Student: Which surface of the target does this minibinder cover?

Tutor: The target is a bacterial polymerase beta nucleotidyltransferase domain-containing protein. The 81-residue binder lays its second and third helices across a patch of loops and neighboring helices. All structures and effects discussed here come from computation, not experiment.

Student: Here is the target: MKYGLPNFTIEQIRGVFARFPEIEKAVLYGSRAKGNYQAGSDIDLTLYGDALTPDLCDKIANELDDLLLPYTIDLSLFDELDHVKLREHIERMGVTFYERAKQYSS

And the starting binder: SLSLREKFEIFKERVREILRNGLEDFEELDNLYDDFRKMLEESKEEAEEVEKIEEEAEEFAREIRKEIKKILKRKAKEAQQ

Folding the sequences together gives this model.
Amino acid sequence: MKYGLPNFTIEQIRGVFARFPEIEKAVLYGSRAKGNYQAGSDIDLTLYGDALTPDLCDKIANELDDLLLPYTIDLSLFDELDHVKLREHIERMGVTFYERAKQYSS
Amino acid sequence: SLSLREKFEIFKERVREILRNGLEDFEELDNLYDDFRKMLEESKEEAEEVEKIEEEAEEFAREIRKEIKKILKRKAKEAQQ
């Protein structure tokens, strides 16, 4: 169990992200990253990647909803966050949840 | 043996019971949803009925997430007392 989540829940969310090569990294923030969560607290995630668009973010969110999890997942694009204090908080307190595998072939 | 529809109704009732008990068994809620997902995957031969239940389960999950938020807000207020 990590971040107050069962391993099977973490693996299901990461499995969705792995289907989108545009996602370079997903960062967990909020109470689960700080360690002051309750059992049913939101999963706050922000995505990094130069190829990400709002439409693609919506598709990813829909696939997360299809997992039928009992958690609210708050998904955003890091580059579209307008609040300087939130961006600084994420960079300081955020925890890497998912990172795209590097390609070393050819 | 139980039909897919009957299994879904039992799942929903068990989820509602956990919420009525104040979420003290959130681990059981996690396990119930994981078991439910596996049951749907194993039932792919009944594709039309699975699709109908999946649509209903998405709405049910949205409802449950809203109820969880209400319960957590209530617990936070009680902790301030």

Would you expect swapping the binder's isoleucine 64 to valine to loosen its hold?

Tutor: No, the predicted hold tightens greatly, making this the current lead. On helix 3, Ile64 has no steady target contact, and the smaller valine only grazes target Pro70. The contacts don't explain so large a gain.

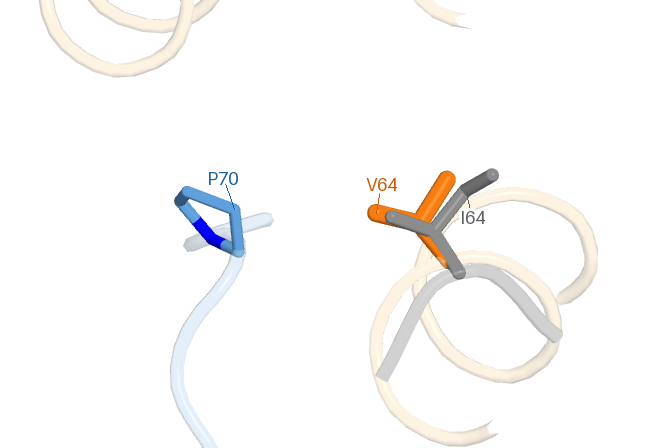
Isoleucine 64 to valine beside target Pro70, with the old side chain gray, the new one orange and target residues blue. These views use one predicted model apiece and draw its polar contacts as dashes; the text follows the consensus of the predictions, so the two can differ.

Student: I'm tempted to skip tyrosine 33 to phenylalanine. Would I miss a better binder?

Tutor: Yes, predicted binding is far better, and the swap joins Val64 in the current lead. On helix 2, tyrosine rests against target Leu68 and Pro70, while phenylalanine keeps only Pro70. This nonpolar patch may prefer a ring without a hydroxyl. Binder Arg62 also gains a salt bridge to target Asp65.

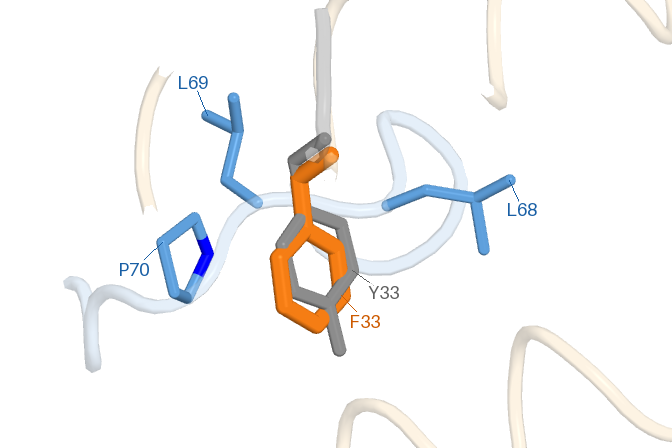
Tyrosine 33 to phenylalanine beside target Leu68, Leu69 and Pro70.

Student: Is the arginine 65 to lysine variant a poorer binder than the current lead?

Tutor: Yes, it is predicted to be poorer. Lysine keeps this helix 3 position's salt bridge to target Asp65, but loses target Pro70 and hydrogen-bonds to the target backbone at Tyr71 instead of Leu69. Arginine's broad, flat tip probably fits that loop better.

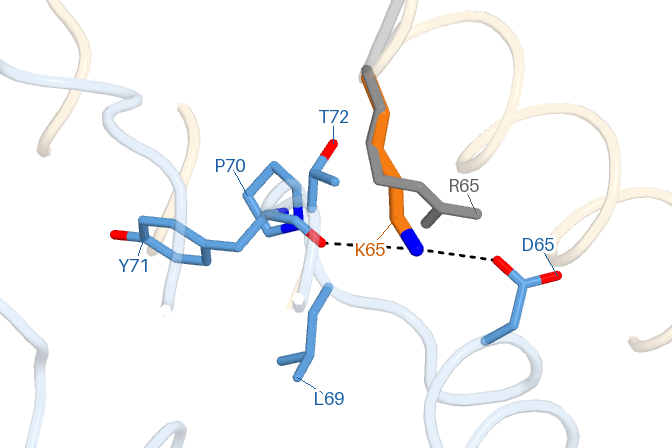
Arginine 65 to lysine beside target Asp65, Leu69, Pro70 and Tyr71.

Student: Does aspartate 30 to glutamate make the binder less effective?

Tutor: Yes, less effective in the model. On helix 2, Asp30 touches target Pro6, Phe8 and Tyr71, hydrogen-bonding to the last. Glutamate keeps the bond but loses Phe8, suggesting that its extra length fits poorly.

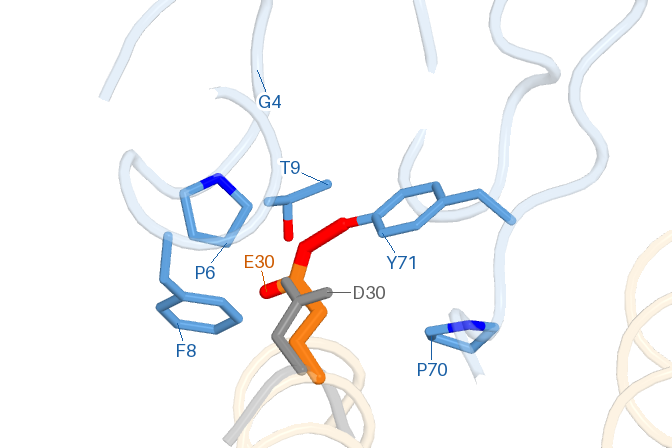
Aspartate 30 to glutamate beside target Pro6, Phe8 and Tyr71.

Student: Suppose we combine leucine 23 to threonine with lysine 69 to arginine. Is binding predicted to drop?

Tutor: Yes, sharply, with no reliable bound arrangement. In the current lead, loop residue Leu23 brushes target Ala39, while Lys69 on helix 3 pairs with target Asp42 and touches target Thr72. Neither swap can be blamed alone.

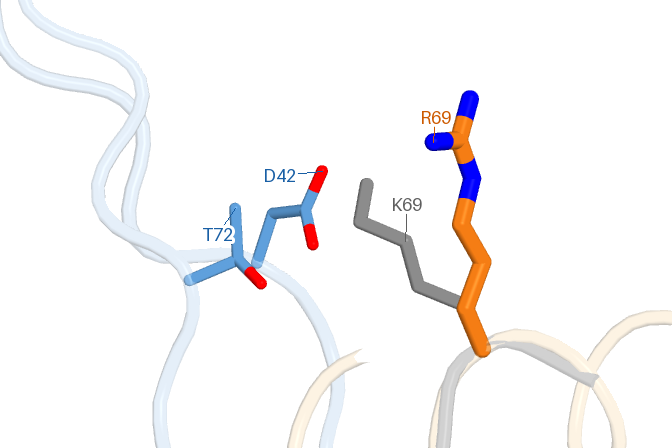
Lysine 69 to arginine, overlaid on the earlier design's pose, beside target Asp42 and Thr72.

Student: Would you expect phenylalanine 33 to isoleucine plus arginine 37 to glutamate to loosen the hold?

Tutor: Yes, the predicted hold loosens greatly, and the binder's placement becomes uncertain. The pair removes the ring on target Pro70 and reverses a charge beside target Gln12. Either could matter.

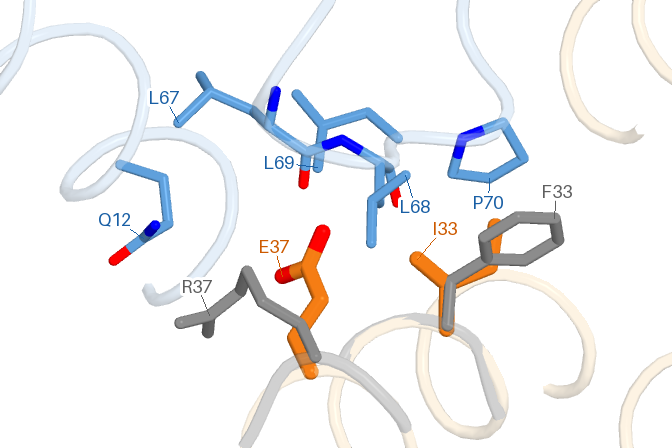
Phenylalanine 33 to isoleucine and arginine 37 to glutamate, overlaid on the earlier pose, near target Gln12 and Pro70.

Student: Would leaving out aspartate 30 to phenylalanine mean missing a better binder?

Tutor: No, computed binding declines steeply. The ring touches target Pro6, Pro70 and Tyr71, but gives up the Phe8 contact and the Tyr71 hydrogen bond. As with glutamate, a larger side chain seems to suit this spot poorly.

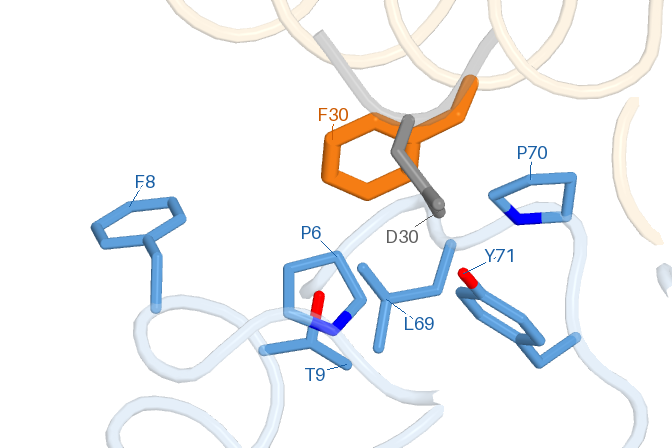
Aspartate 30 to phenylalanine beside target Pro6, Phe8, Pro70 and Tyr71.

Student: Is the variant with aspartate 30 to glycine and glutamate 58 to tyrosine a poorer binder?

Tutor: Yes, far poorer by prediction. Glycine merely skims target Pro70 and Tyr71, without the hydrogen bond. On helix 3, Tyr58 lies against target Leu68, as glutamate does. Losing Asp30 is a plausible cause, though this pair doesn't isolate it.

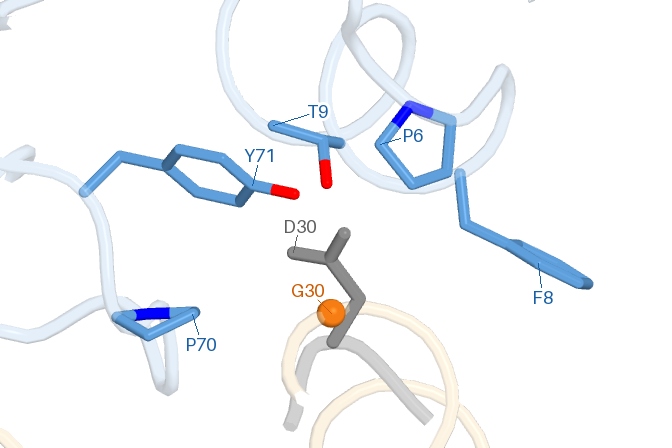
Aspartate 30 to glycine beside target Pro6, Phe8, Pro70 and Tyr71.

Student: Does phenylalanine 26 to isoleucine render the binder less effective?

Tutor: Yes, modelled binding is weaker. Phe26 on helix 2 spans target Ala39, Gly40 and Tyr71, whereas isoleucine reaches only Ala39. It apparently takes the larger ring to bridge both target loops.

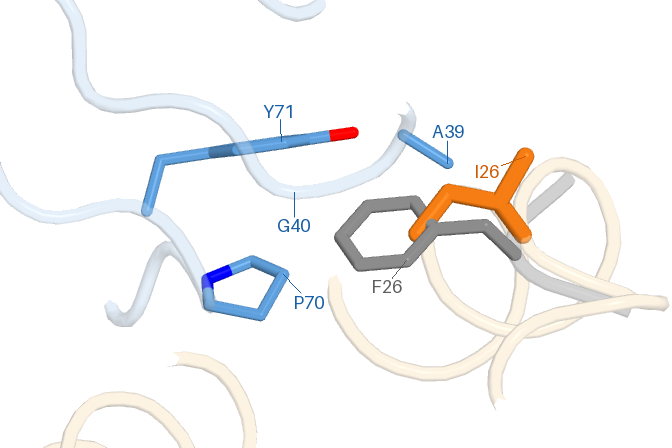
Phenylalanine 26 to isoleucine beside target Ala39, Gly40 and Tyr71.

Student: Assume we swap arginine 37 to tryptophan. Is binding predicted to drop?

Tutor: Yes, severely, and no dependable complex emerges. Arg37 reaches from helix 2 to target Gln12. A rigid, bulky ring may not fit where that flexible, charged chain does.

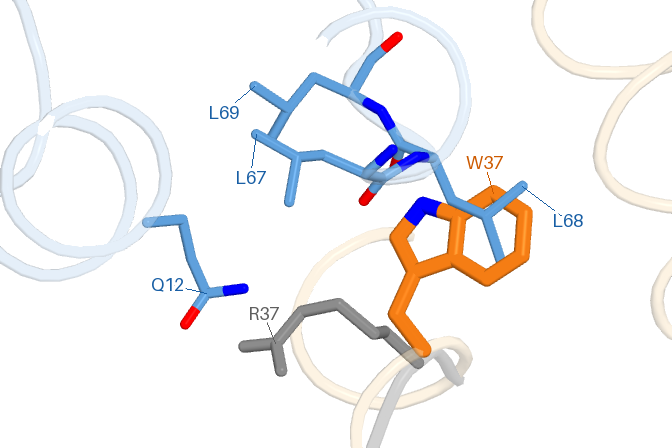
Arginine 37 to tryptophan, overlaid on the earlier pose, near target Gln12 and Leu67.

Student: Would you expect aspartate 34 to lysine to loosen the hold?

Tutor: Yes, it is expected to loosen. Both side chains touch target Phe8 from helix 2, but binder Asp30 loses its own Phe8 contact, and binder Arg62 its salt bridge. The charge reversal may unsettle the interface indirectly.

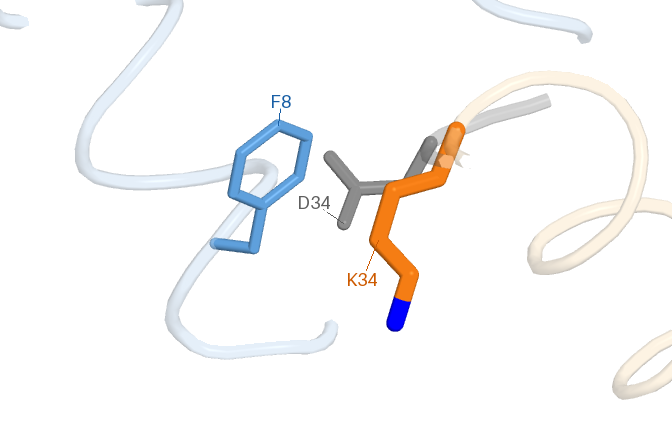
Aspartate 34 to lysine beside target Phe8.

Student: I'm tempted to drop aspartate 34 to glutamine with arginine 62 to glutamate. Would I miss a better binder?

Tutor: No, predicted binding is far worse. Gln34 still touches target Phe8, but target Asp65 loses its salt bridges to binder positions 62 and 65. Glu62 might be repelled by that acid, although the two swaps' effects can't be separated.

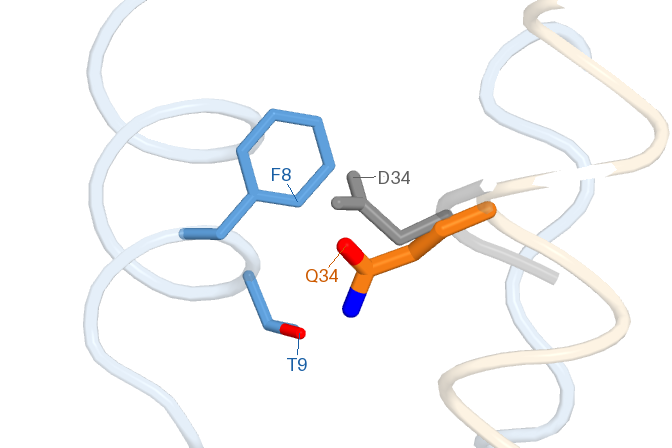
Aspartate 34 to glutamine beside target Phe8 and Thr9.

Student: Is the glutamate 42 to lysine variant poorer than the current lead?

Tutor: Yes, it is computed to bind far more poorly. Neither side chain at this helix 2 position steadily touches the target. Binder Asp30 loses target Phe8, but that hardly explains the size of the decline.

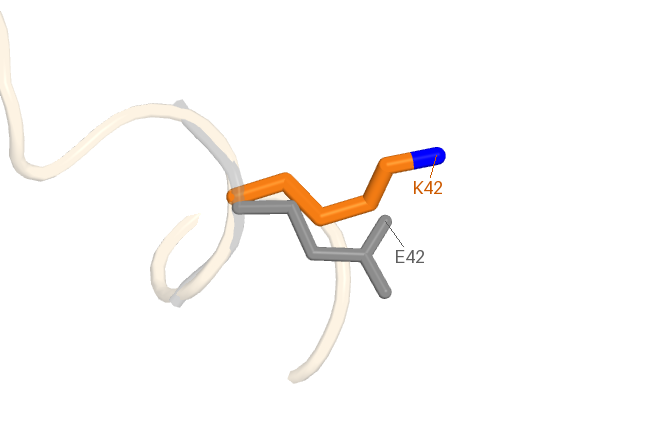
Glutamate 42 to lysine, with no target residue near enough to draw.

Student: Do aspartate 34 to glutamate and leucine 72 to glutamate make the binder less effective?

Tutor: Yes, much less effective by prediction. Glu34 keeps target Phe8. On helix 3, Leu72 covers target Gln38 and Gly40, while glutamate loses Gln38 and adds a hydrogen bond to the Gly40 backbone. Placing a charge there may cost more than the bond repays, but either swap could contribute.

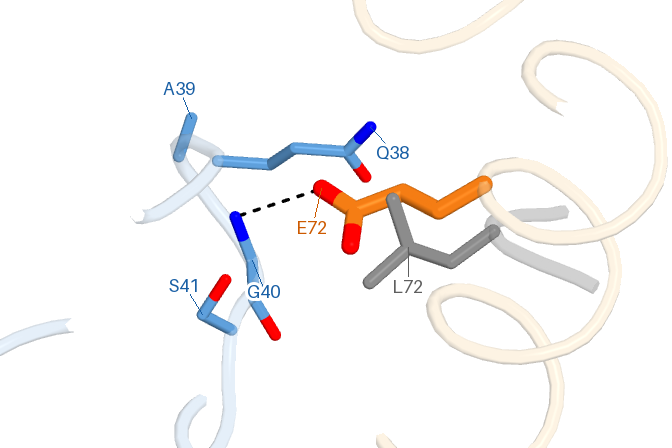
Leucine 72 to glutamate beside target Gln38, Ala39, Gly40 and Ser41.

Student: Suppose we introduce phenylalanine 33 to glutamate. Is binding predicted to drop?

Tutor: Yes, steeply, and the binder can't be placed with confidence. A charged group is probably a poor substitute for the ring against nonpolar target Pro70.

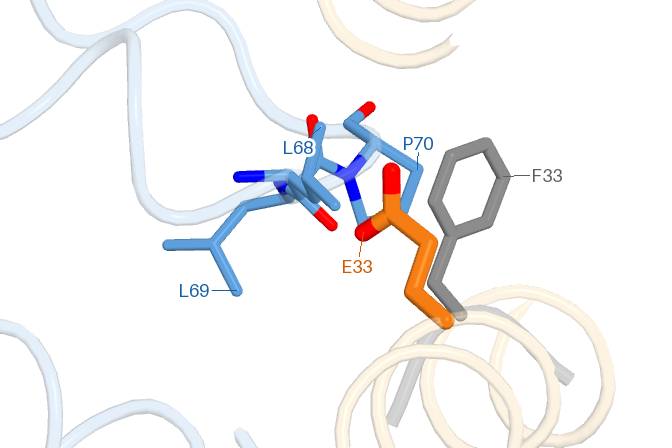
Phenylalanine 33 to glutamate, overlaid on the earlier pose, beside target Leu68, Leu69 and Pro70.

Student: Would you expect glutamate 54 to phenylalanine plus glutamate 58 to lysine to loosen the hold?

Tutor: No, the predicted hold tightens, and both helix 3 swaps enter the current lead. Glu54 has no steady contact, whereas phenylalanine settles against target Asp66 and Leu68. Lys58 keeps target Leu68 and turns a like-charge encounter with target Asp66 into a salt bridge. Both look helpful, but neither is tested alone.

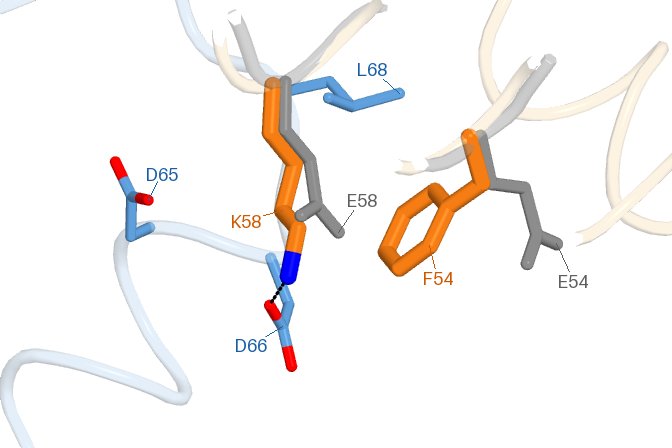
Glutamate 54 to phenylalanine and glutamate 58 to lysine beside target Asp65, Asp66 and Leu68.

Student: If I skip phenylalanine 33 to tryptophan, do I miss a better binder?

Tutor: No, modelled binding declines. Tryptophan keeps target Pro70 and adds Leu68, the same contacts tyrosine makes. Both trail phenylalanine, so a compact, wholly nonpolar ring seems to matter more than extra reach.

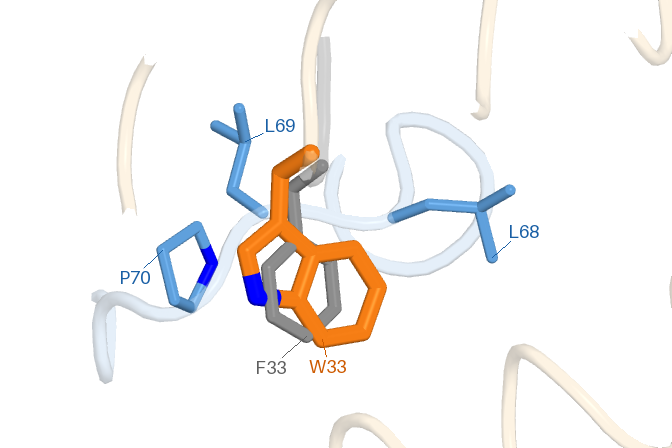
Phenylalanine 33 to tryptophan beside target Leu68, Leu69 and Pro70.

Student: Which design comes out best overall?

Tutor: The one carrying Phe33, Phe54, Lys58 and Val64. It is predicted to bind far better than the start, with a confidently modelled interface.

Its sequence is: SLSLREKFEIFKERVREILRNGLEDFEELDNLFDDFRKMLEESKEEAEEVEKIFEEAKEFAREVRKEIKKILKRKAKEAQQ

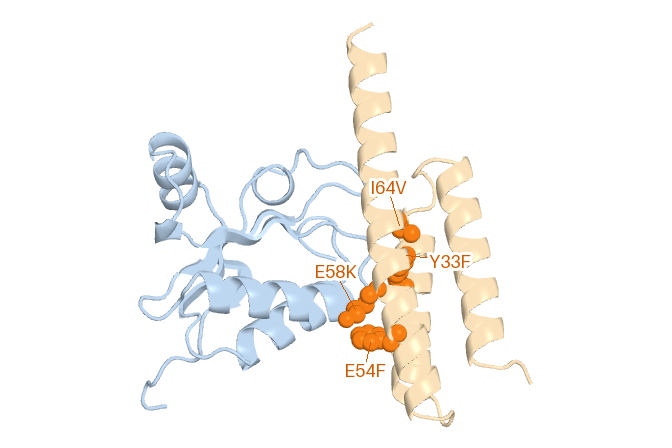
The final complex, with the target pale blue, the binder pale orange and side chains that differ from the start as orange spheres.

Student: So what does this target want from a binder?

Tutor: The predictions favor nonpolar cover for the target loop from Leu68 to Tyr71, edged with polar partners. On binder helix 2, that means phenylalanines at 26 and 33, a short aspartate at 30 bonding to target Tyr71, Asp34 by target Phe8 and Arg37 by target Gln12.

On helix 3, they favor positive charges facing the target's acids: binder Lys58 opposite Asp66, Arg62 and Arg65 opposite Asp65, and Lys69 opposite Asp42. Binder Phe54 and Leu72 add nonpolar contact at either end, and valine beats isoleucine at 64. Of these helix 3 positions, only 64 and 65 are tested singly.

The predictions argue against larger side chains at binder position 30, charge or extra bulk at 33, tryptophan at 37, and lysine at 34 or 42. Even swaps that preserve charge, at 30 and 65, weaken predicted binding, so shape appears to count as well.